Designing a nanobody against a Leptospira TRAM domain protein

A tryptophan on a beta strand is the most distinctive residue of this site on the TRAM domain protein from Leptospira interrogans. The surface around it mixes aromatic, aliphatic and charged side chains from strands, loops and helices.

Target sequence: MKSDSEGHKSSSKIQIHKGKILLKPRSWVNLGYSIANSEKETFFLKNAIPGETVDTVLLKRSGSLFWGVASEIQEVSSERISSDCSIFPRCGGCSYRHVSYQKELEIKKFLLQETLEHFLSKKHIQIPEIEILSGDPNGYRNTAQIQLGFAGNQRLAGFYEEFSHSIVNLPEEGCKNLPQEMNFAFAEFLKQEVKGSKQILKSKTLSFRLEGTKVISYKKNR

Starting nanobody: QVQLQESGGGLVQAGGSLRLSCAAAGRTFGIVEMGWFRQAPGKEREFVGTMYWFDGKPYYADSVKGRFIISRDNAKNTVYLQMNSLKPEDTAVYYCAAVVNLRNLADYERYWGQGTQVTVSS

This is the structural model for those sequences.
Amino acid sequence: MKSDSEGHKSSSKIQIHKGKILLKPRSWVNLGYSIANSEKETFFLKNAIPGETVDTVLLKRSGSLFWGVASEIQEVSSERISSDCSIFPRCGGCSYRHVSYQKELEIKKFLLQETLEHFLSKKHIQIPEIEILSGDPNGYRNTAQIQLGFAGNQRLAGFYEEFSHSIVNLPEEGCKNLPQEMNFAFAEFLKQEVKGSKQILKSKTLSFRLEGTKVISYKKNR
Amino acid sequence: QVQLQESGGGLVQAGGSLRLSCAAAGRTFGIVEMGWFRQAPGKEREFVGTMYWFDGKPYYADSVKGRFIISRDNAKNTVYLQMNSLKPEDTAVYYCAAVVNLRNLADYERYWGQGTQVTVSS
């Protein structure tokens, strides 16, 4: 005895697909997220492009607000590209590896324009013309802080997952946001690290800073 | 930190129209979404429609698409719901809701109004 002839089911209800939540992101919001809605709930999704249909793994909840990551893309946007980083989107260090750099700049300009419009229109001030100035999309960081930890006996070295202190190991080639010099220094650190069961490193982070062409590294116990 | 004030509810005959308003006060510059939900007696609160504040694009529940129109006034931080071709099944308490970006810019909170009764008689 079902809710009979009732067409009361909304197409906006949460749909579970293989233990995941199926969502349709609608618009960009800050930090590479897109927003989606289902019934009484709002979702902020990483690795999701407005107009797609995505399977979502939830990472965080606050009341009827949810944060998640798209794990599989069922209906793909023409703006989507394959990530050039094997640990995206699990790694929390990048927001936009699922779109081109040109599209990333367009998204950032859009969000800035909308924020200014909202703030300035209340004061009856016209929005100034915005010009985007951009540089190299890769190798641009002159500092990095790599998290150090363990999973069982295995040493972890990398960045945190989104909303977590779980460490995602960097691949051997390092991070594309870091200069080659820093990635080389990281690789040398890994070769020199003691991995025996008899020794536990006290450091919680490994910091790098680029000065000219020279990499300076140091360890912190945090 | 955001207060929502609804107005415009009342009694209307089937086929008629009604316009709801919701004005936001307080920390309003962080609003990213404003919209409407409704709750009929004995039922769960259901989504009606919402508007992303940045692009002004509305999204509607299937049951109201083509009959209800969401609009806004940015300067007054006000969202409107124009309800046309009303049916008895549209009878409900209508709630305004706003999603607001918190100070850390990565977090959000949803705020609710007190609700306004809409009754559609046949």

All structures and binding effects here are predicted by computation, and none is measured. Numbering runs sequentially along each chain rather than by an antibody scheme. Every substitution is made in the binder, on the current lead, which at first is the starting nanobody.

1. F54I replaces a CDR2 phenylalanine that rests against the target's helical residues F110, L111 and E114. Does predicted binding go up, go down or stay flat? Up. The isoleucine keeps F110 and E114 while giving up L111, so a smaller, branched hydrophobic group seems to fit this helix better than a ring. This design becomes the current lead.

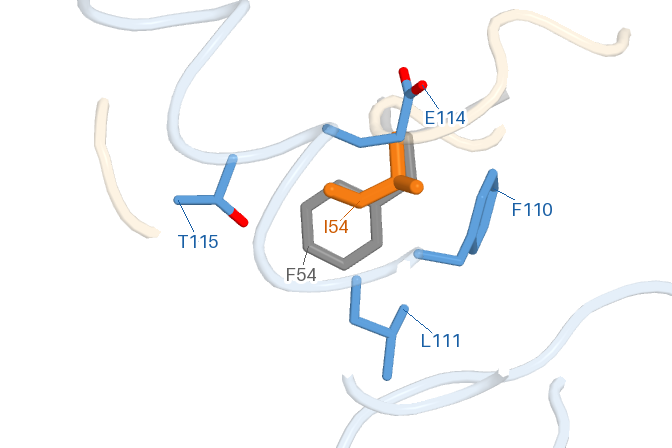
F54I, with the old side chain in gray, the new one in orange, and target residues F110, L111, E114 and T115 in blue. Here and below, any dashes link polar atoms that lie close in one sampled model; the text counts only contacts that most of the models share.

2. Y108F removes the hydroxyl from a CDR3 tyrosine lying against target F44 and W67. Is this design expected to be a poorer binder than the current lead? Yes, much poorer. No reliable bound arrangement emerges, which suggests that the hydroxyl helps seat the loop in this version of the binder. Y108 stays.

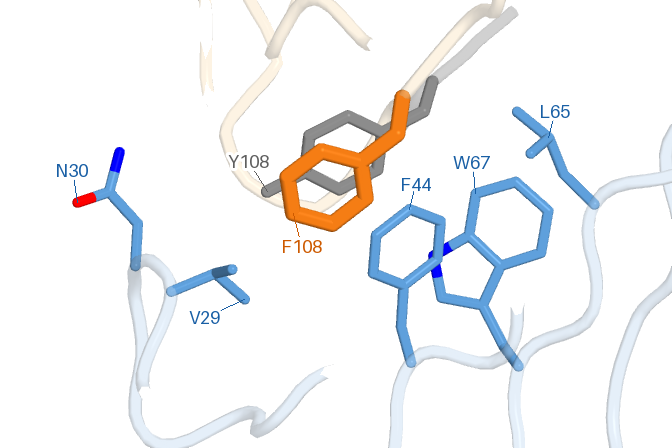
Y108F beside target V29, N30, F44, L65 and W67.

3. L105Y puts an aromatic ring in place of a CDR3 leucine that only grazes target L31. What does it do to modelled binding? It weakens it. The tyrosine also only brushes L31, so the contacts do not explain the loss. The leucine is kept.

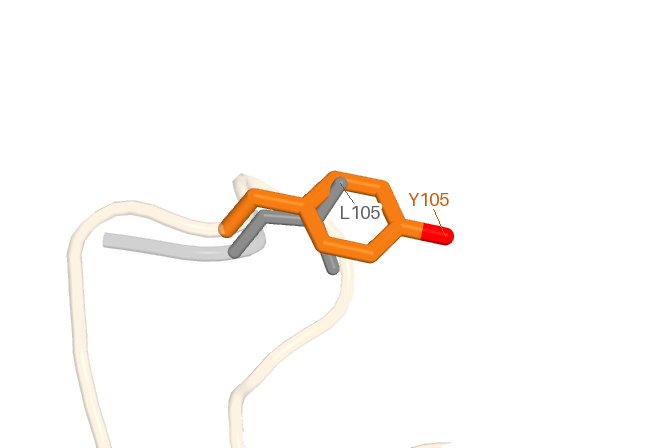
L105Y, with no target residue near enough to be drawn.

4. I54F restores phenylalanine where the isoleucine meets target F110 and E114, while E109D shortens a CDR3 glutamate in marginal contact with target L65. Is predicted binding diminished? Yes, greatly, and the binder cannot be placed with confidence. This design differs from the starting nanobody only by E109D, so the shorter acid appears harmful, at least alongside F54, perhaps by altering the shape of CDR3. Neither substitution is kept.

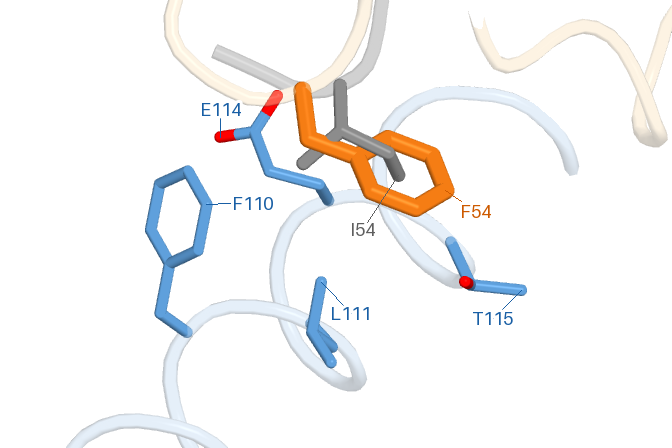
I54F beside target F110, L111, E114 and T115.

5. V99M lengthens a CDR3 valine that sits against target L65. Is computed binding up, down or flat? Sharply down, with no dependable model of the complex. Both side chains are hydrophobic, so the likely problem is shape: a long, flexible methionine may not fit where a compact valine does. V99 remains.

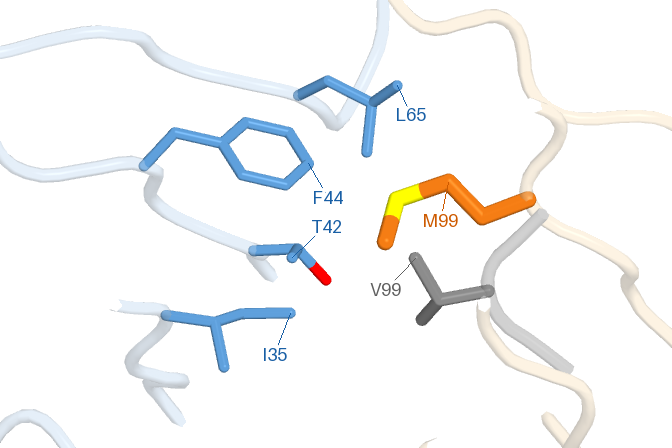
V99M among target I35, T42, F44 and L65.

6. R110Q neutralizes a CDR3 arginine that hydrogen bonds to target T42 and S64 and leans on L65. Is the predicted result a poorer binder? Yes. Glutamine keeps the L65 contact but makes neither hydrogen bond, and the nanobody shifts. Binder E33 leaves target N37 and T42 for a salt bridge with R26 and contact with I35, while binder E44 replaces F37 against target K40. Arginine's reach and hydrogen bond donors probably matter here, and it is retained.

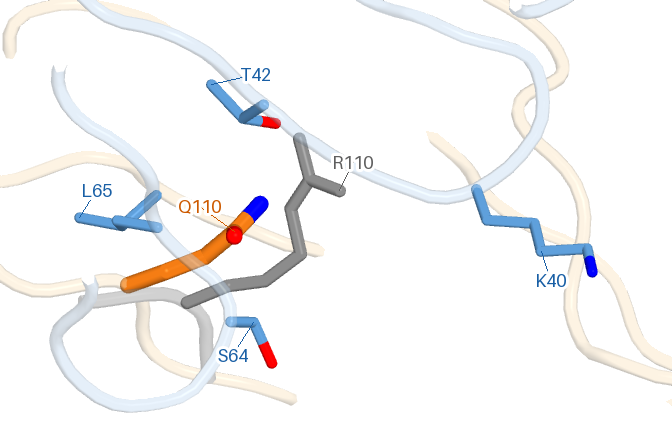
R110Q near target K40, T42, S64 and L65.

7. Y108R trades the CDR3 ring against target F44 and W67 for a charged chain. What happens to predicted binding? It weakens severely, and no trustworthy placement is found. This largely nonpolar patch probably offers too little to repay burying a charge and losing the ring. The current lead is unchanged.

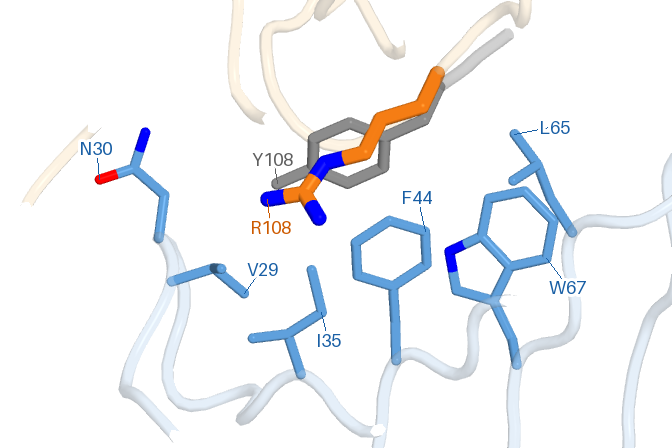
Y108R laid onto the earlier design's pose, with target V29, N30, I35, F44, L65 and W67.

8. K57E reverses a CDR2 charge at the fringe of target R26, and L105K adds a charge where CDR3 skims target L31. Is modelled binding diminished? Yes. E57 remains peripheral and forms no salt bridge with R26, although K105 now lies against L31. Binder F29 gains target T115, and binder F37 loses target K40. The cost cannot be assigned to either substitution alone, and both are dropped.

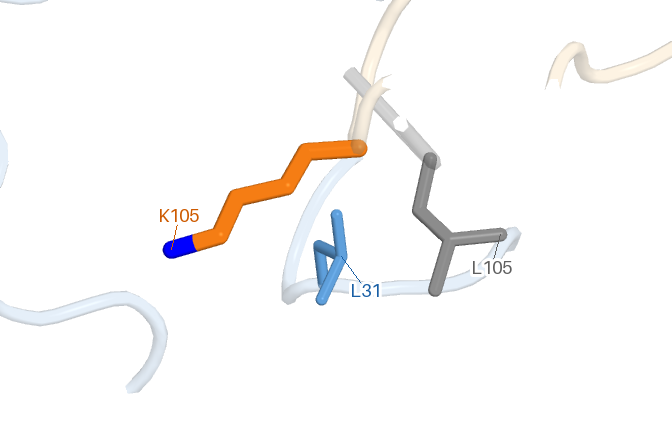
L105K beside target L31, with the old binder laid onto the new pose.

9. Y52N and W53F shrink neighboring CDR2 residues. The tyrosine contacts target S27 and V29 and hydrogen bonds to the backbone of W28, while the tryptophan rests on target H118. Does predicted binding move up, move down or stay flat? Up. Both new side chains touch the target only lightly, N52 along R26 to V29 and at I35, and F53 at E114. The nanobody shifts, bringing its V32 against target V29. Its E33 exchanges target N37 and T42 for a salt bridge with R26, and its E44 takes over target K40 from F37. Less bulk in CDR2 may let the rest of the binder settle better, though neither substitution can be credited alone. Both enter the current lead.

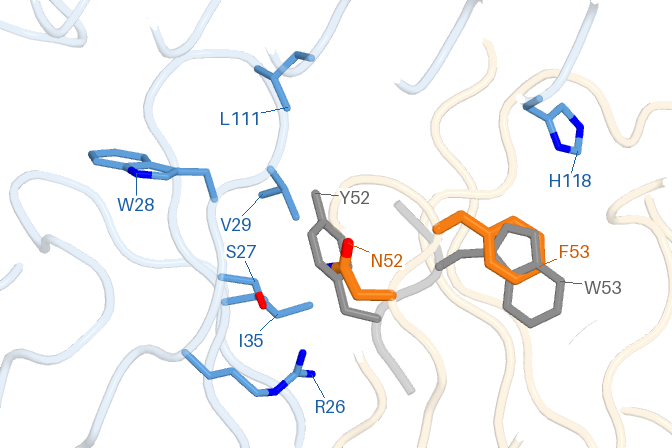
Y52N and W53F with target R26, S27, W28, V29, I35, L111 and H118.

10. Y108F is now made in this new background, where the tyrosine contacts target V29, F44 and W67 and hydrogen bonds to the backbone of N30. Is the design expected to be a poorer binder? No, a better one. Phenylalanine nestles among V29, N30, Y33, F44 and W67, and binder A106 gains target F163. The same substitution is very costly in design 2, so its effect depends on CDR2. With the binder repositioned, a ring lacking the hydroxyl may fit the patch more closely. F108 is carried forward.

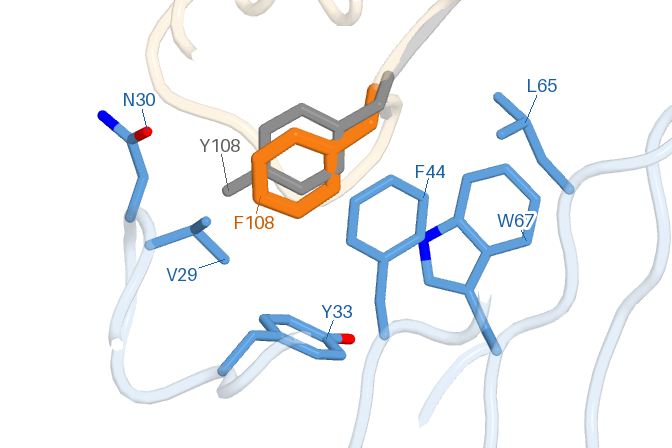
Y108F among target V29, N30, Y33, F44, L65 and W67.

11. N52Y returns tyrosine to the CDR2 position where asparagine now touches target S27. What does this do to computed binding? It weakens it greatly, leaving no convincing bound structure. As in design 2, Y52 is paired with F108, so the bulky tyrosine may prevent the seating that F108 needs. N52 stays.

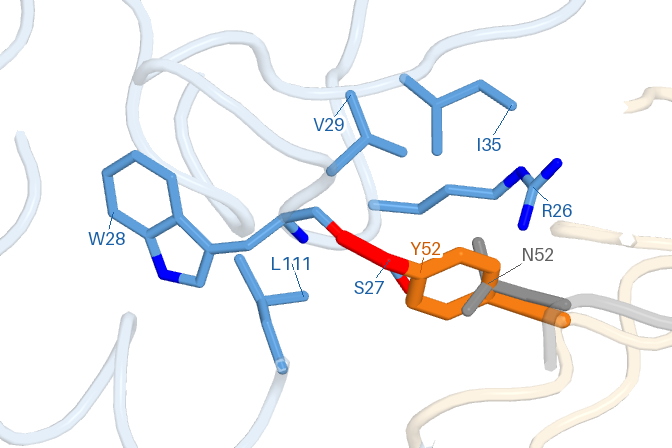
N52Y near target R26, S27, W28, V29, I35 and L111.

12. N52L makes the residue beside target S27 hydrophobic, and N101K puts a charge where CDR3 meets target N30. Is predicted binding diminished? Yes, greatly. L52 lies against target R26 and I35, K101 still meets N30, and binder F53 gains target H118. Binder E33 gives up R26 and returns to N37 and T42, binder T28 loses its hydrogen bond to H118, and binder E44 loses its packing against target K40. Leucine may crowd E33 away from R26, but the lysine could also contribute. Neither is kept.

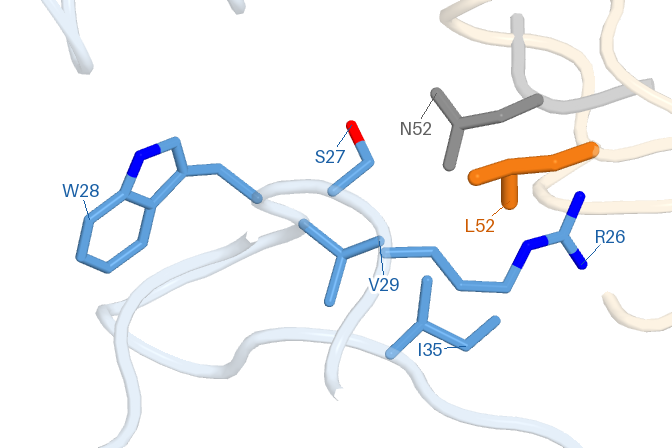
N52L beside target R26, S27, W28, V29 and I35.

13. F53A removes the CDR2 ring that rests against target E114. Is modelled binding up, down or flat? Far down, and the binder's position becomes uncertain. A methyl group is probably too small to reach the helix or to support the loop as an aromatic ring does. F53 remains.

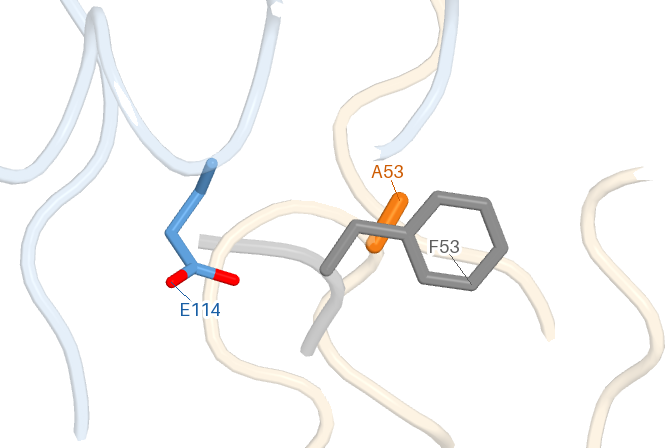
F53A beside target E114.

14. G30R adds a long side chain at a CDR1 glycine with no consistent target contact, and L105Y enlarges the CDR3 leucine at the edge of target L31. Is this design predicted to bind more poorly? Yes, much more poorly. R30 hydrogen bonds to target T115 and lies on H118, Y105 also reaches T115, and the nanobody shifts. Binder N52 and R110 gain hydrogen bonds to target S27 and S64, but binder T28, F53 and N101 lose their contacts with H118, E114 and N30, respectively. The new contacts seem to displace more useful ones. L105Y alone is unfavorable in an earlier background, so G30R need not bear all the blame. Both are discarded.

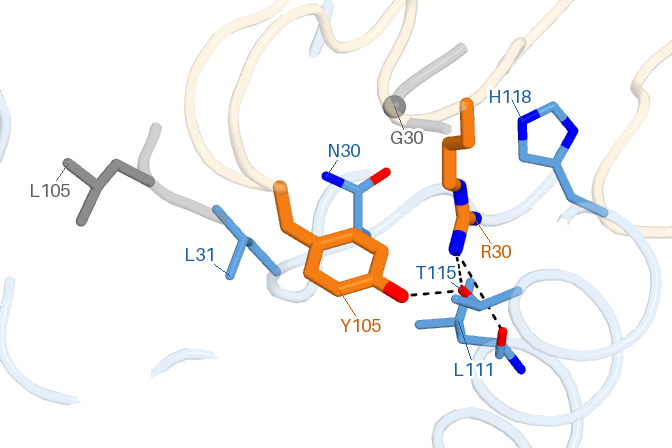
G30R and L105Y with target N30, L31, L111, T115 and H118.

The best overall is design 10, which carries Y52N, W53F, F54I and Y108F. It is predicted to bind far better than the starting nanobody, and its interface is modelled with moderate confidence.

Final sequence: QVQLQESGGGLVQAGGSLRLSCAAAGRTFGIVEMGWFRQAPGKEREFVGTMNFIDGKPYYADSVKGRFIISRDNAKNTVYLQMNSLKPEDTAVYYCAAVVNLRNLADFERYWGQGTQVTVSS

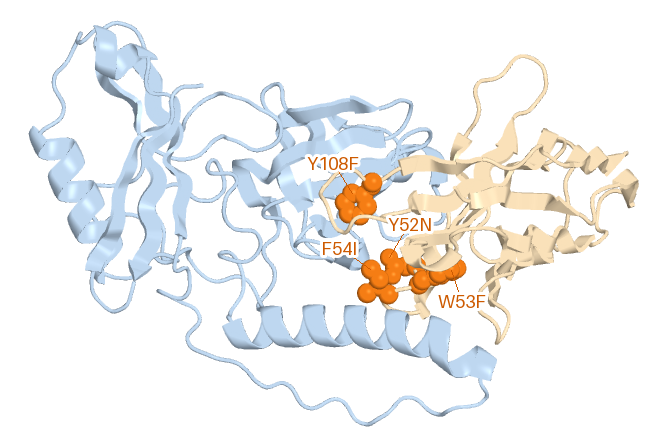
The whole final complex, with the target in pale blue, the binder in pale orange and the side chains that differ from the start as orange spheres.

On this target, the predictions favor an aromatic ring at binder position 108, set into the patch of target V29, Y33, F44 and W67. Phenylalanine does best there when CDR2 carries N52 and F53. Nearby, they favor a compact valine at 99 and an arginine at 110 that reaches target T42 and L65. In CDR2, the preferred combination is a small polar residue at 52 beside target S27, a phenyl ring at 53 against E114, and a branched hydrophobic residue at 54 between V29 and L111. Polar contacts surround this core, including a hydrogen bond from binder T28 to target H118 and salt bridges from binder E33, E44, R72 and K76 to target R26, K40, E114 and E117, respectively, though none of those binder positions is varied here.

The predictions argue against pairing Y52 with F108, placing arginine at 108, lengthening 99 to methionine, or shortening 53 to alanine, 109 to aspartate or 110 to glutamine. No design that replaces L105 improves. Added contacts alone do not ensure better predicted binding, and a substitution is worth testing again once the binder has shifted on the target.